The starting design is an antibody Fv that sits against the strands of an acylphosphatase from Methanosarcinaceae and gathers around an adjoining loop.

Target sequence: MTTEETVRAKIFVSGRVQGVGFRRFAKNAAERFGVDCNPINLRDGRVFVLAEGRQESLELLINELRKGPTFAHVEYVDVTFEKALGNVYELS

Starting design: VH: EVTLKESGPALVKPTQTLTLTCTFSGFSRSISKLSFGWIRQPPGKALEWLANILLNDEKLYNPSLKNRLTISKDTSKNQVVLTMTNMDPVDTATYYCARIFVDAFDVWGQGTMVTVSS VL: DIQMTQSPSSLSASVGDRVTITCLASEDINEALAWYQQKPGKAPKLLIYAADILENGVPSRFSGSGSGTDYTLTISSLQPEDFATYYCQQSYSDADTFGGGTKVEIK

Structure prediction before any mutation:
């Protein structure tokens, strides 16, 4: 797979990550890197981020998600890559 | 490939306790980091949710059945266990276990038919 | 408890038709809604999660939409293999709730 191909990342962020502005942080980071993303709070306390873009841009987003916003405490980030579908609902 | 398989008795008498086991098979993680649910379906009827056990060990139960249900994980066996007390003929159904992904059920077992009859 | 009212309870349509199935929640569920397909004798299969995100491997003729209390599953061009019963499910509250199902029959 070339670095110009669009891929999908399914990202789970664990820790104290809800109620701390994580979804806005994720959207802002995705915008900076030219990545489409849809962050969703889960009932188990995690944040799920569905993202599509070039591999390099997704890796930049993932690195930012590992940091998290100021009041978050990110414990673990789980990422799976797959073929892009073009239907992340916050994609333009 | 991720698979789930329900096991338990096919026939249960009224008032008995049903114990169902869901065995997880996959290549990635211990079930301690996964979330699961149980759903049943009486013959010819709609799906009815029973219980969830989330990765943070939080347990959620159908309010109309919560006094009868217990859900747990046995991580050493990669199993999720559902216990339902005081079985009645109206509880006759196919019982499914399923993995929870993004608060939805993305992988389902084949289901096991449980008949409650004297 | 959040009630899910699914309509219609059944429908018949021809191959190629656009089919729309509706779920109405008794209160705002903030897009915490999934759609499932169930064929006779089989376990349900996830089609759509988070109201409008298509599960991997599901044909693009399936789509979900909606917000608040009103949600829709659309099949843009019905195929013979789409004969099945469809269920919605909310996961917003501490109790999951399924709709009553919509049986789709192909003429």

Binder residues are marked HC (heavy chain) or LC (light chain) and numbered sequentially along each chain; unmarked residues belong to the target. Every structure and outcome here is computed, with nothing measured in an experiment.

On the strands, HC Phe101 and HC Val102 of CDR-H3 together cover Lys10, Phe12, Leu42 and Phe48, while LC Ile53 rests on Leu50. In the loop, Arg43 forms salt bridges with HC Asp103 and LC Asp96, and hydrogen bonds with the backbones of LC Ser91 and LC Ser93. HC Leu54 and HC Leu55 lie against Asp44, and elsewhere HC Arg29 pairs with Asp78.

Problem: What happens when LC alanine 50 is changed to methionine in CDR-L2?

Solution: The edit is predicted to be neutral. Alanine only grazes the target's Ile40, whereas the longer methionine packs against it. The nonpolar pairing is reasonable, but its benefit may be offset by the cost of ordering a flexible side chain. The starting design stays.

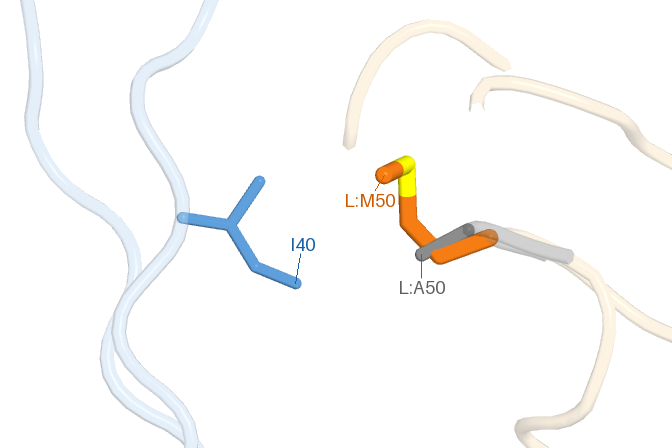
LC alanine 50 to methionine beside Ile40, with the old side chain gray, the new one orange and target residues blue. These views use one predicted model apiece and draw its polar contacts as dashes; the text counts only contacts that most of the models share.

Problem: How does HC leucine 54 to lysine, in CDR-H2, fare?

Solution: It is predicted to be deleterious. Leucine lies against Asp44, so a positive charge might seem a natural partner, yet the lysine candidate cannot be placed reliably. Nonpolar packing may matter more here than charge pairing, and the positive Arg43 is also nearby. Leucine is retained.

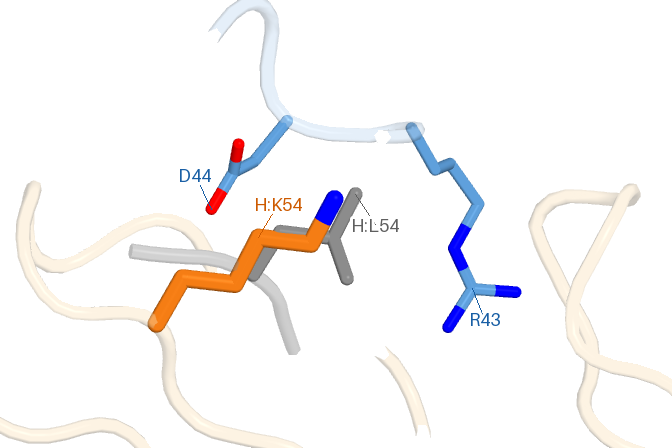
HC leucine 54 to lysine, with target Arg43 and Asp44.

Problem: HC phenylalanine 101 to tyrosine adds a hydroxyl to a CDR-H3 ring. What follows?

Solution: This edit is predicted to be beneficial. Phenylalanine contacts Lys10, Phe12 and Phe48, while tyrosine keeps only Phe12. Elsewhere, LC Asn56 gains a hydrogen bond to Glu82. The local contacts alone do not explain the gain, which may come from the Fv settling differently on the strands. This candidate becomes the best design so far.

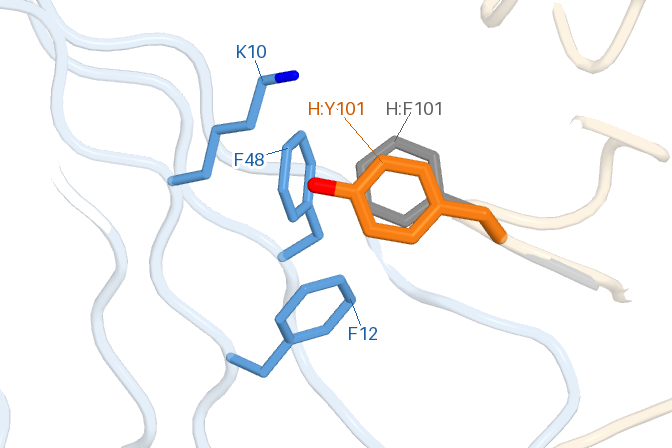
HC phenylalanine 101 to tyrosine, with target Lys10, Phe12 and Phe48.

Problem: What is the effect of LC tyrosine 49 to glutamine, a framework edit?

Solution: The effect is predicted to be deleterious. Tyrosine merely brushes Lys10 and Phe48, but with glutamine the modelled pose becomes uncertain. Such light contacts hardly account for that, so the ring may also support the neighboring binder loops. The edit is dropped.

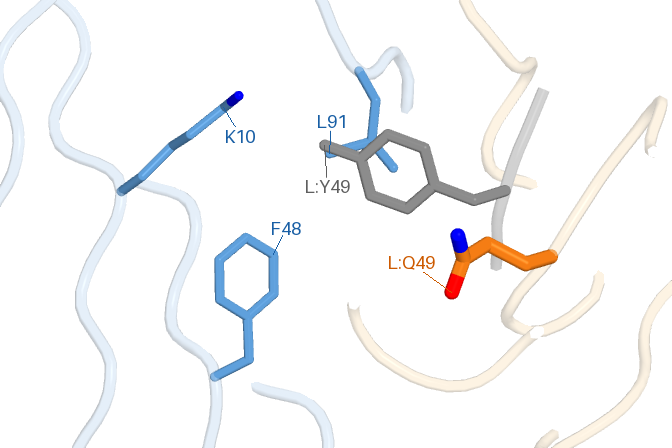
LC tyrosine 49 to glutamine, with target Lys10, Phe48 and Leu91.

Problem: Where does HC aspartate 103 to tyrosine, in CDR-H3, leave the design?

Solution: The change is predicted to be strongly deleterious. Aspartate packs against Leu42 and Arg43, hydrogen bonds to the Arg43 backbone and forms a salt bridge with its side chain. With tyrosine, no dependable pose emerges. A bulky, uncharged ring probably cannot reproduce that combination of fit and charge, and aspartate stays.

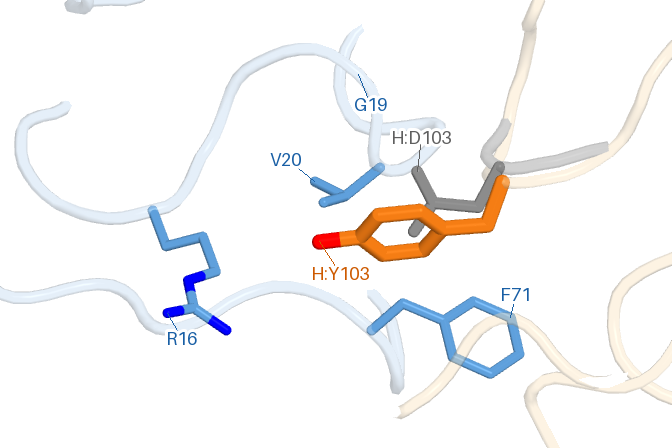
HC aspartate 103 to tyrosine, with the earlier binder superposed on the candidate and target Arg16, Gly19, Val20 and Phe71 drawn.

Problem: What does LC asparagine 30 to aspartate do in CDR-L1?

Solution: It is predicted to be neutral. Neither residue makes lasting contact with the target, so the added negative charge presumably has no partner to attract or repel. The best design so far is unchanged.

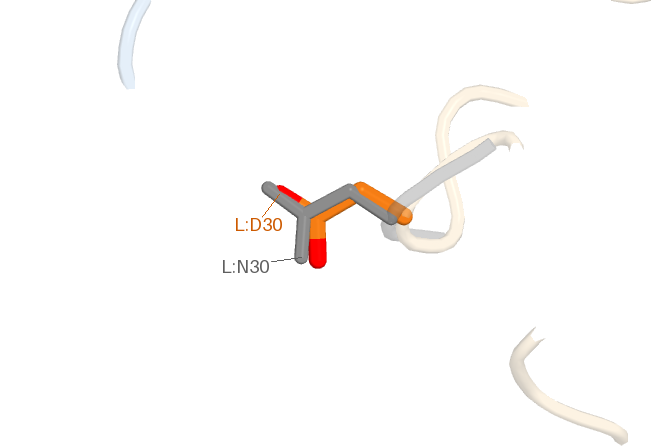
LC asparagine 30 to aspartate, with no target residue near enough to draw.

Problem: How does the design respond to LC asparagine 56 to serine in CDR-L2?

Solution: The prediction is neutral. Asparagine hydrogen bonds to Glu82, and the serine makes that bond too. Either small polar side chain seems able to serve as the carboxylate's donor. Asparagine is carried forward.

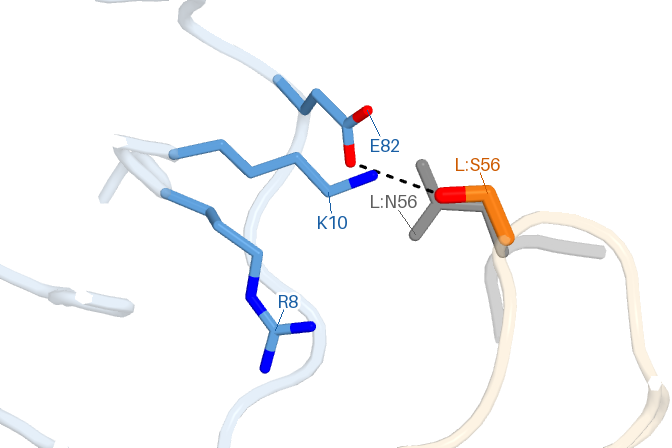
LC asparagine 56 to serine, with target Arg8, Lys10 and Glu82.

Problem: What comes of LC tyrosine 49 to methionine in the framework?

Solution: This candidate's edit is predicted to be strongly deleterious. Tyrosine's glancing contacts with Lys10 and Phe48 give way to a complex with no well-defined arrangement. Since polar glutamine and nonpolar methionine both fall short, the flat, rigid shape of the ring is probably what counts. Tyrosine remains.

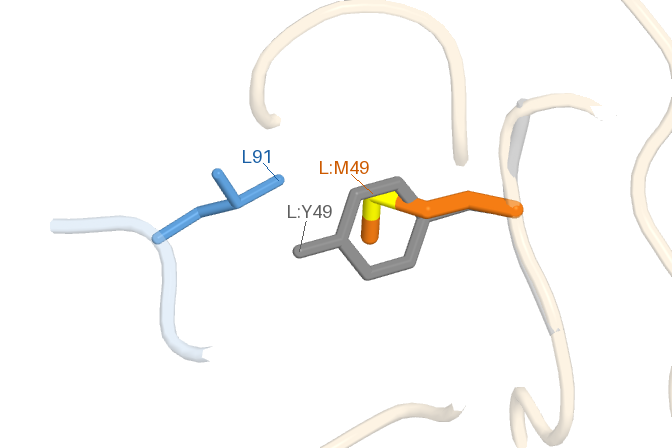
LC tyrosine 49 to methionine, with the earlier binder superposed on the candidate and target Leu91 drawn.

Problem: A candidate combines HC leucine 54 to glutamate with LC aspartate 96 to tryptophan in CDR-L3. What is the result?

Solution: The pair is predicted to be strongly deleterious. In the best design so far, HC Leu54 lies against Arg43 and Asp44, and LC Asp96 forms a salt bridge with Arg43. The candidate has no trustworthy pose. Glutamate may repel Asp44, and tryptophan removes a countercharge for Arg43, but their effects cannot be separated. Neither edit is kept.

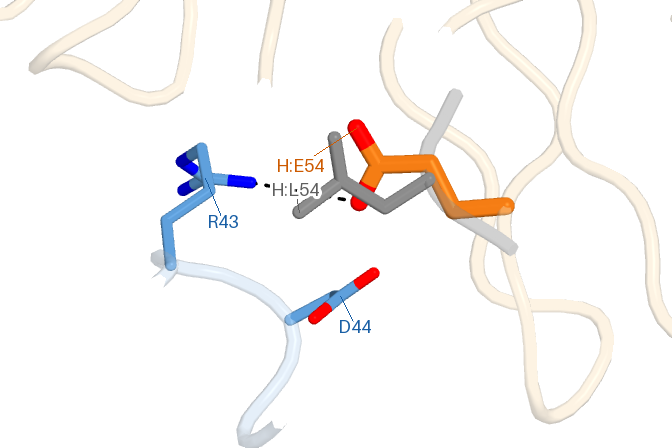
HC leucine 54 to glutamate, with target Arg43 and Asp44.

Problem: What about HC aspartate 57 to glycine in CDR-H2, together with LC serine 91 to asparagine in CDR-L3?

Solution: Together they are predicted to be beneficial. HC position 57 has no persistent target contact before or after. LC position 91 keeps its hydrogen bond to Arg43, made through the binder's backbone. Farther off, LC Asn56 gains a hydrogen bond to Lys10. A subtle repositioning may be responsible, though neither edit can be credited alone. Both enter the best design so far.

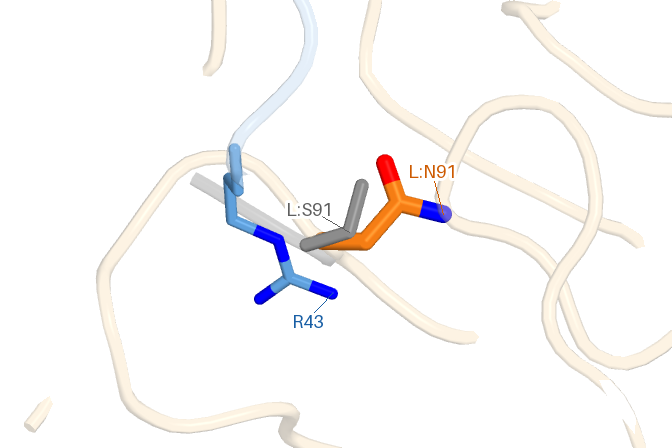
LC serine 91 to asparagine, with target Arg43.

Problem: How do HC valine 102 to proline and LC tyrosine 49 to asparagine fare as a pair?

Solution: The combination is predicted to be strongly deleterious. HC Val102 sits on Phe12 and Phe48, and LC Tyr49 by now hydrogen bonds to Lys10. After the edits, the binder's placement is uncertain. Proline could distort CDR-H3, and the loss of the tyrosine ring could be enough by itself, so the proline's share is unknown. Both are discarded.

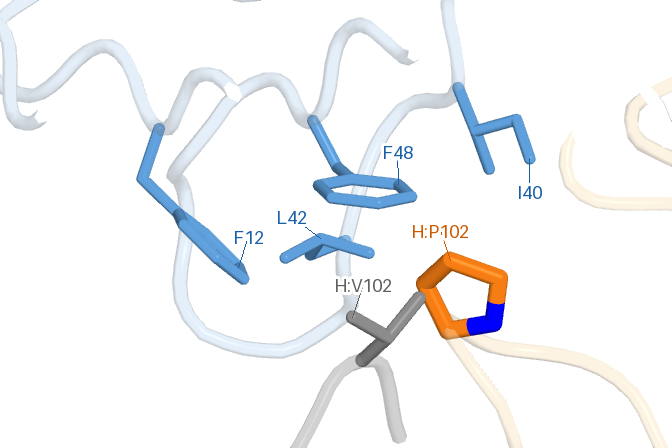
HC valine 102 to proline, with target Phe12, Ile40, Leu42 and Phe48.

Problem: HC glutamate 58 to arginine reverses a charge in CDR-H2. What does that do?

Solution: The reversal is predicted to be strongly beneficial. Glutamate scarcely reaches Arg43, whereas the new arginine hydrogen bonds to its backbone, and HC Leu60 now packs against Arg43 as well. Charge alone would suggest the opposite outcome. A long arginine can donate to a backbone carbonyl, however, and that bond and the added packing plausibly outweigh any repulsion. This is now the best design so far.

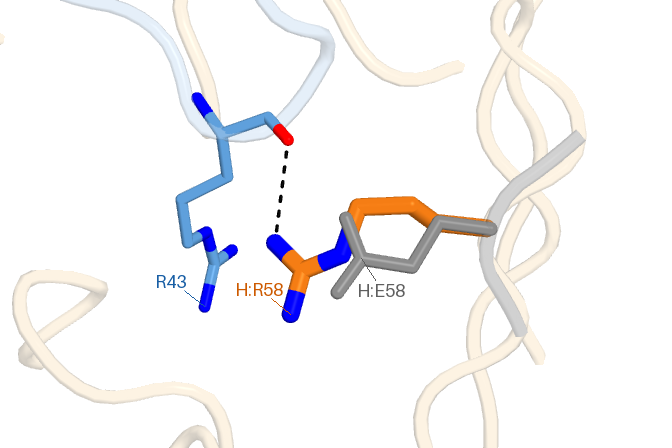
HC glutamate 58 to arginine, with target Arg43.

Problem: What follows from HC leucine 54 to glutamate plus HC asparagine 56 to tyrosine, both in CDR-H2?

Solution: These edits are predicted to be strongly deleterious. Glutamate keeps leucine's contact with Asp44 but loses that with Arg43. HC Asn56 packs against Asp44 and hydrogen bonds to its backbone, while tyrosine only skims Ser14. The salt bridge from HC Asp103 to Arg43 disappears, as does the hydrogen bond from LC Asn56 to Lys10, and HC Arg58 brings its positive charge close to that of Arg43. The hold on the loop appears disturbed as a whole, with neither edit isolated as the cause. Neither is carried forward.

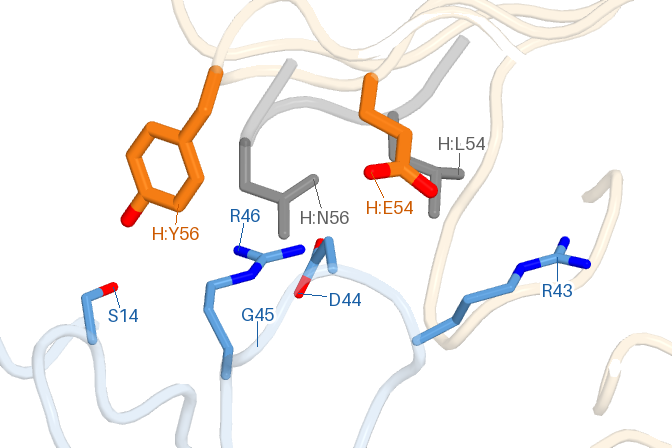
HC asparagine 56 to tyrosine and HC leucine 54 to glutamate, with target Ser14, Arg43, Asp44, Gly45 and Arg46.

Problem: What is the effect of LC isoleucine 53 to histidine in CDR-L2?

Solution: It is predicted to be deleterious. Histidine still contacts Leu50 and even adds a hydrogen bond to Asn38, so the contacts do not explain the result. Perhaps isoleucine fits leucine better, and the new bond fails to repay the cost of stripping water from a polar ring. Isoleucine stays.

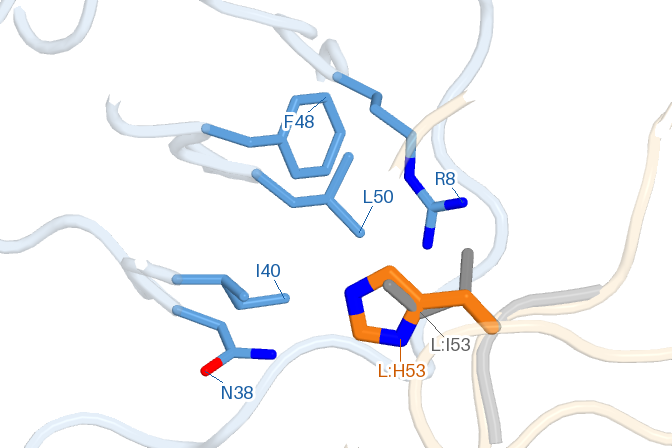
LC isoleucine 53 to histidine, with target Arg8, Asn38, Ile40, Phe48 and Leu50.

Problem: How does HC leucine 55 to asparagine, in CDR-H2, turn out?

Solution: The prediction is deleterious. Leucine spans Asp44 and Arg46. Asparagine stays against Asp44 and hydrogen bonds to it, but loses Arg46. The broader packing seems worth more than the polar bond, and leucine is kept.

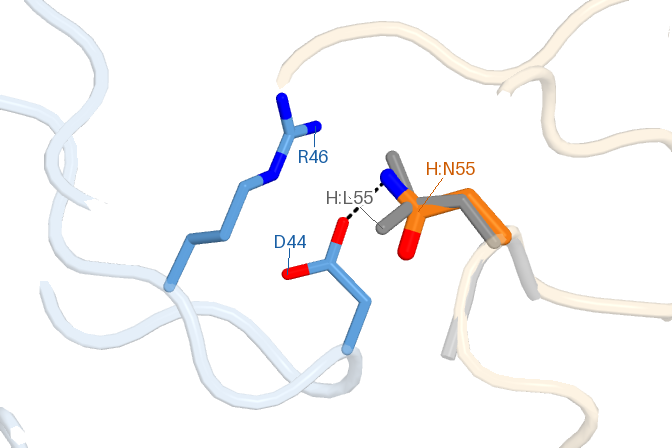
HC leucine 55 to asparagine, with target Asp44 and Arg46.

The best design overall carries HC aspartate 57 to glycine, HC glutamate 58 to arginine, HC phenylalanine 101 to tyrosine and LC serine 91 to asparagine. Relative to the start, these edits together are predicted to be strongly beneficial, and the interface is modelled with confidence.

Final design: VH: EVTLKESGPALVKPTQTLTLTCTFSGFSRSISKLSFGWIRQPPGKALEWLANILLNGRKLYNPSLKNRLTISKDTSKNQVVLTMTNMDPVDTATYYCARIYVDAFDVWGQGTMVTVSS VL: DIQMTQSPSSLSASVGDRVTITCLASEDINEALAWYQQKPGKAPKLLIYAADILENGVPSRFSGSGSGTDYTLTISSLQPEDFATYYCQQNYSDADTFGGGTKVEIK

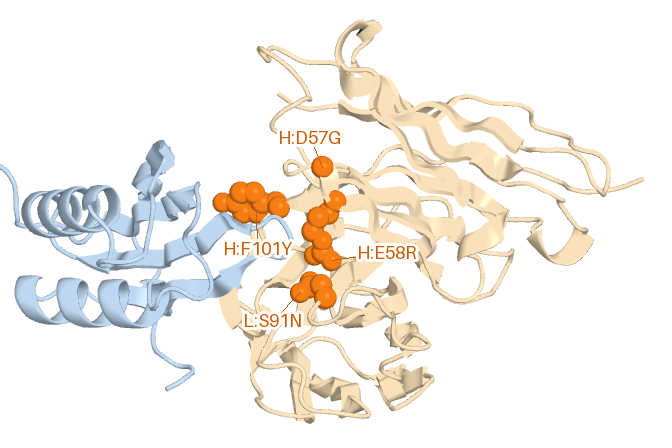
The whole final complex, with the target pale blue, the binder pale orange and side chains that differ from the start as orange spheres.

The predictions favor a binder that surrounds the target's Arg43 and Asp44 loop. Arg43 is best met by carboxylates at HC 103 and LC 96, backbone hydrogen bonds from LC 91 and LC 93, an arginine at HC 58 reaching its backbone, and leucine packing from HC 60. Around Asp44, they favor leucines at HC 54 and HC 55, alongside a hydrogen-bonding asparagine at HC 56.

On the strands, the favored design places tyrosine at HC 101 against Phe12, valine at HC 102 against Phe12 and Phe48, and isoleucine at LC 53 against Leu50. It keeps tyrosine at LC 49 near Lys10 and a small hydrogen bond donor at LC 56 for Glu82. The predictions argue against a charge at HC 54, bulky rings in place of the aspartates around Arg43, loss of the ring at LC 49, and trading the nonpolar side chains at HC 55 or LC 53 for a hydrogen bond.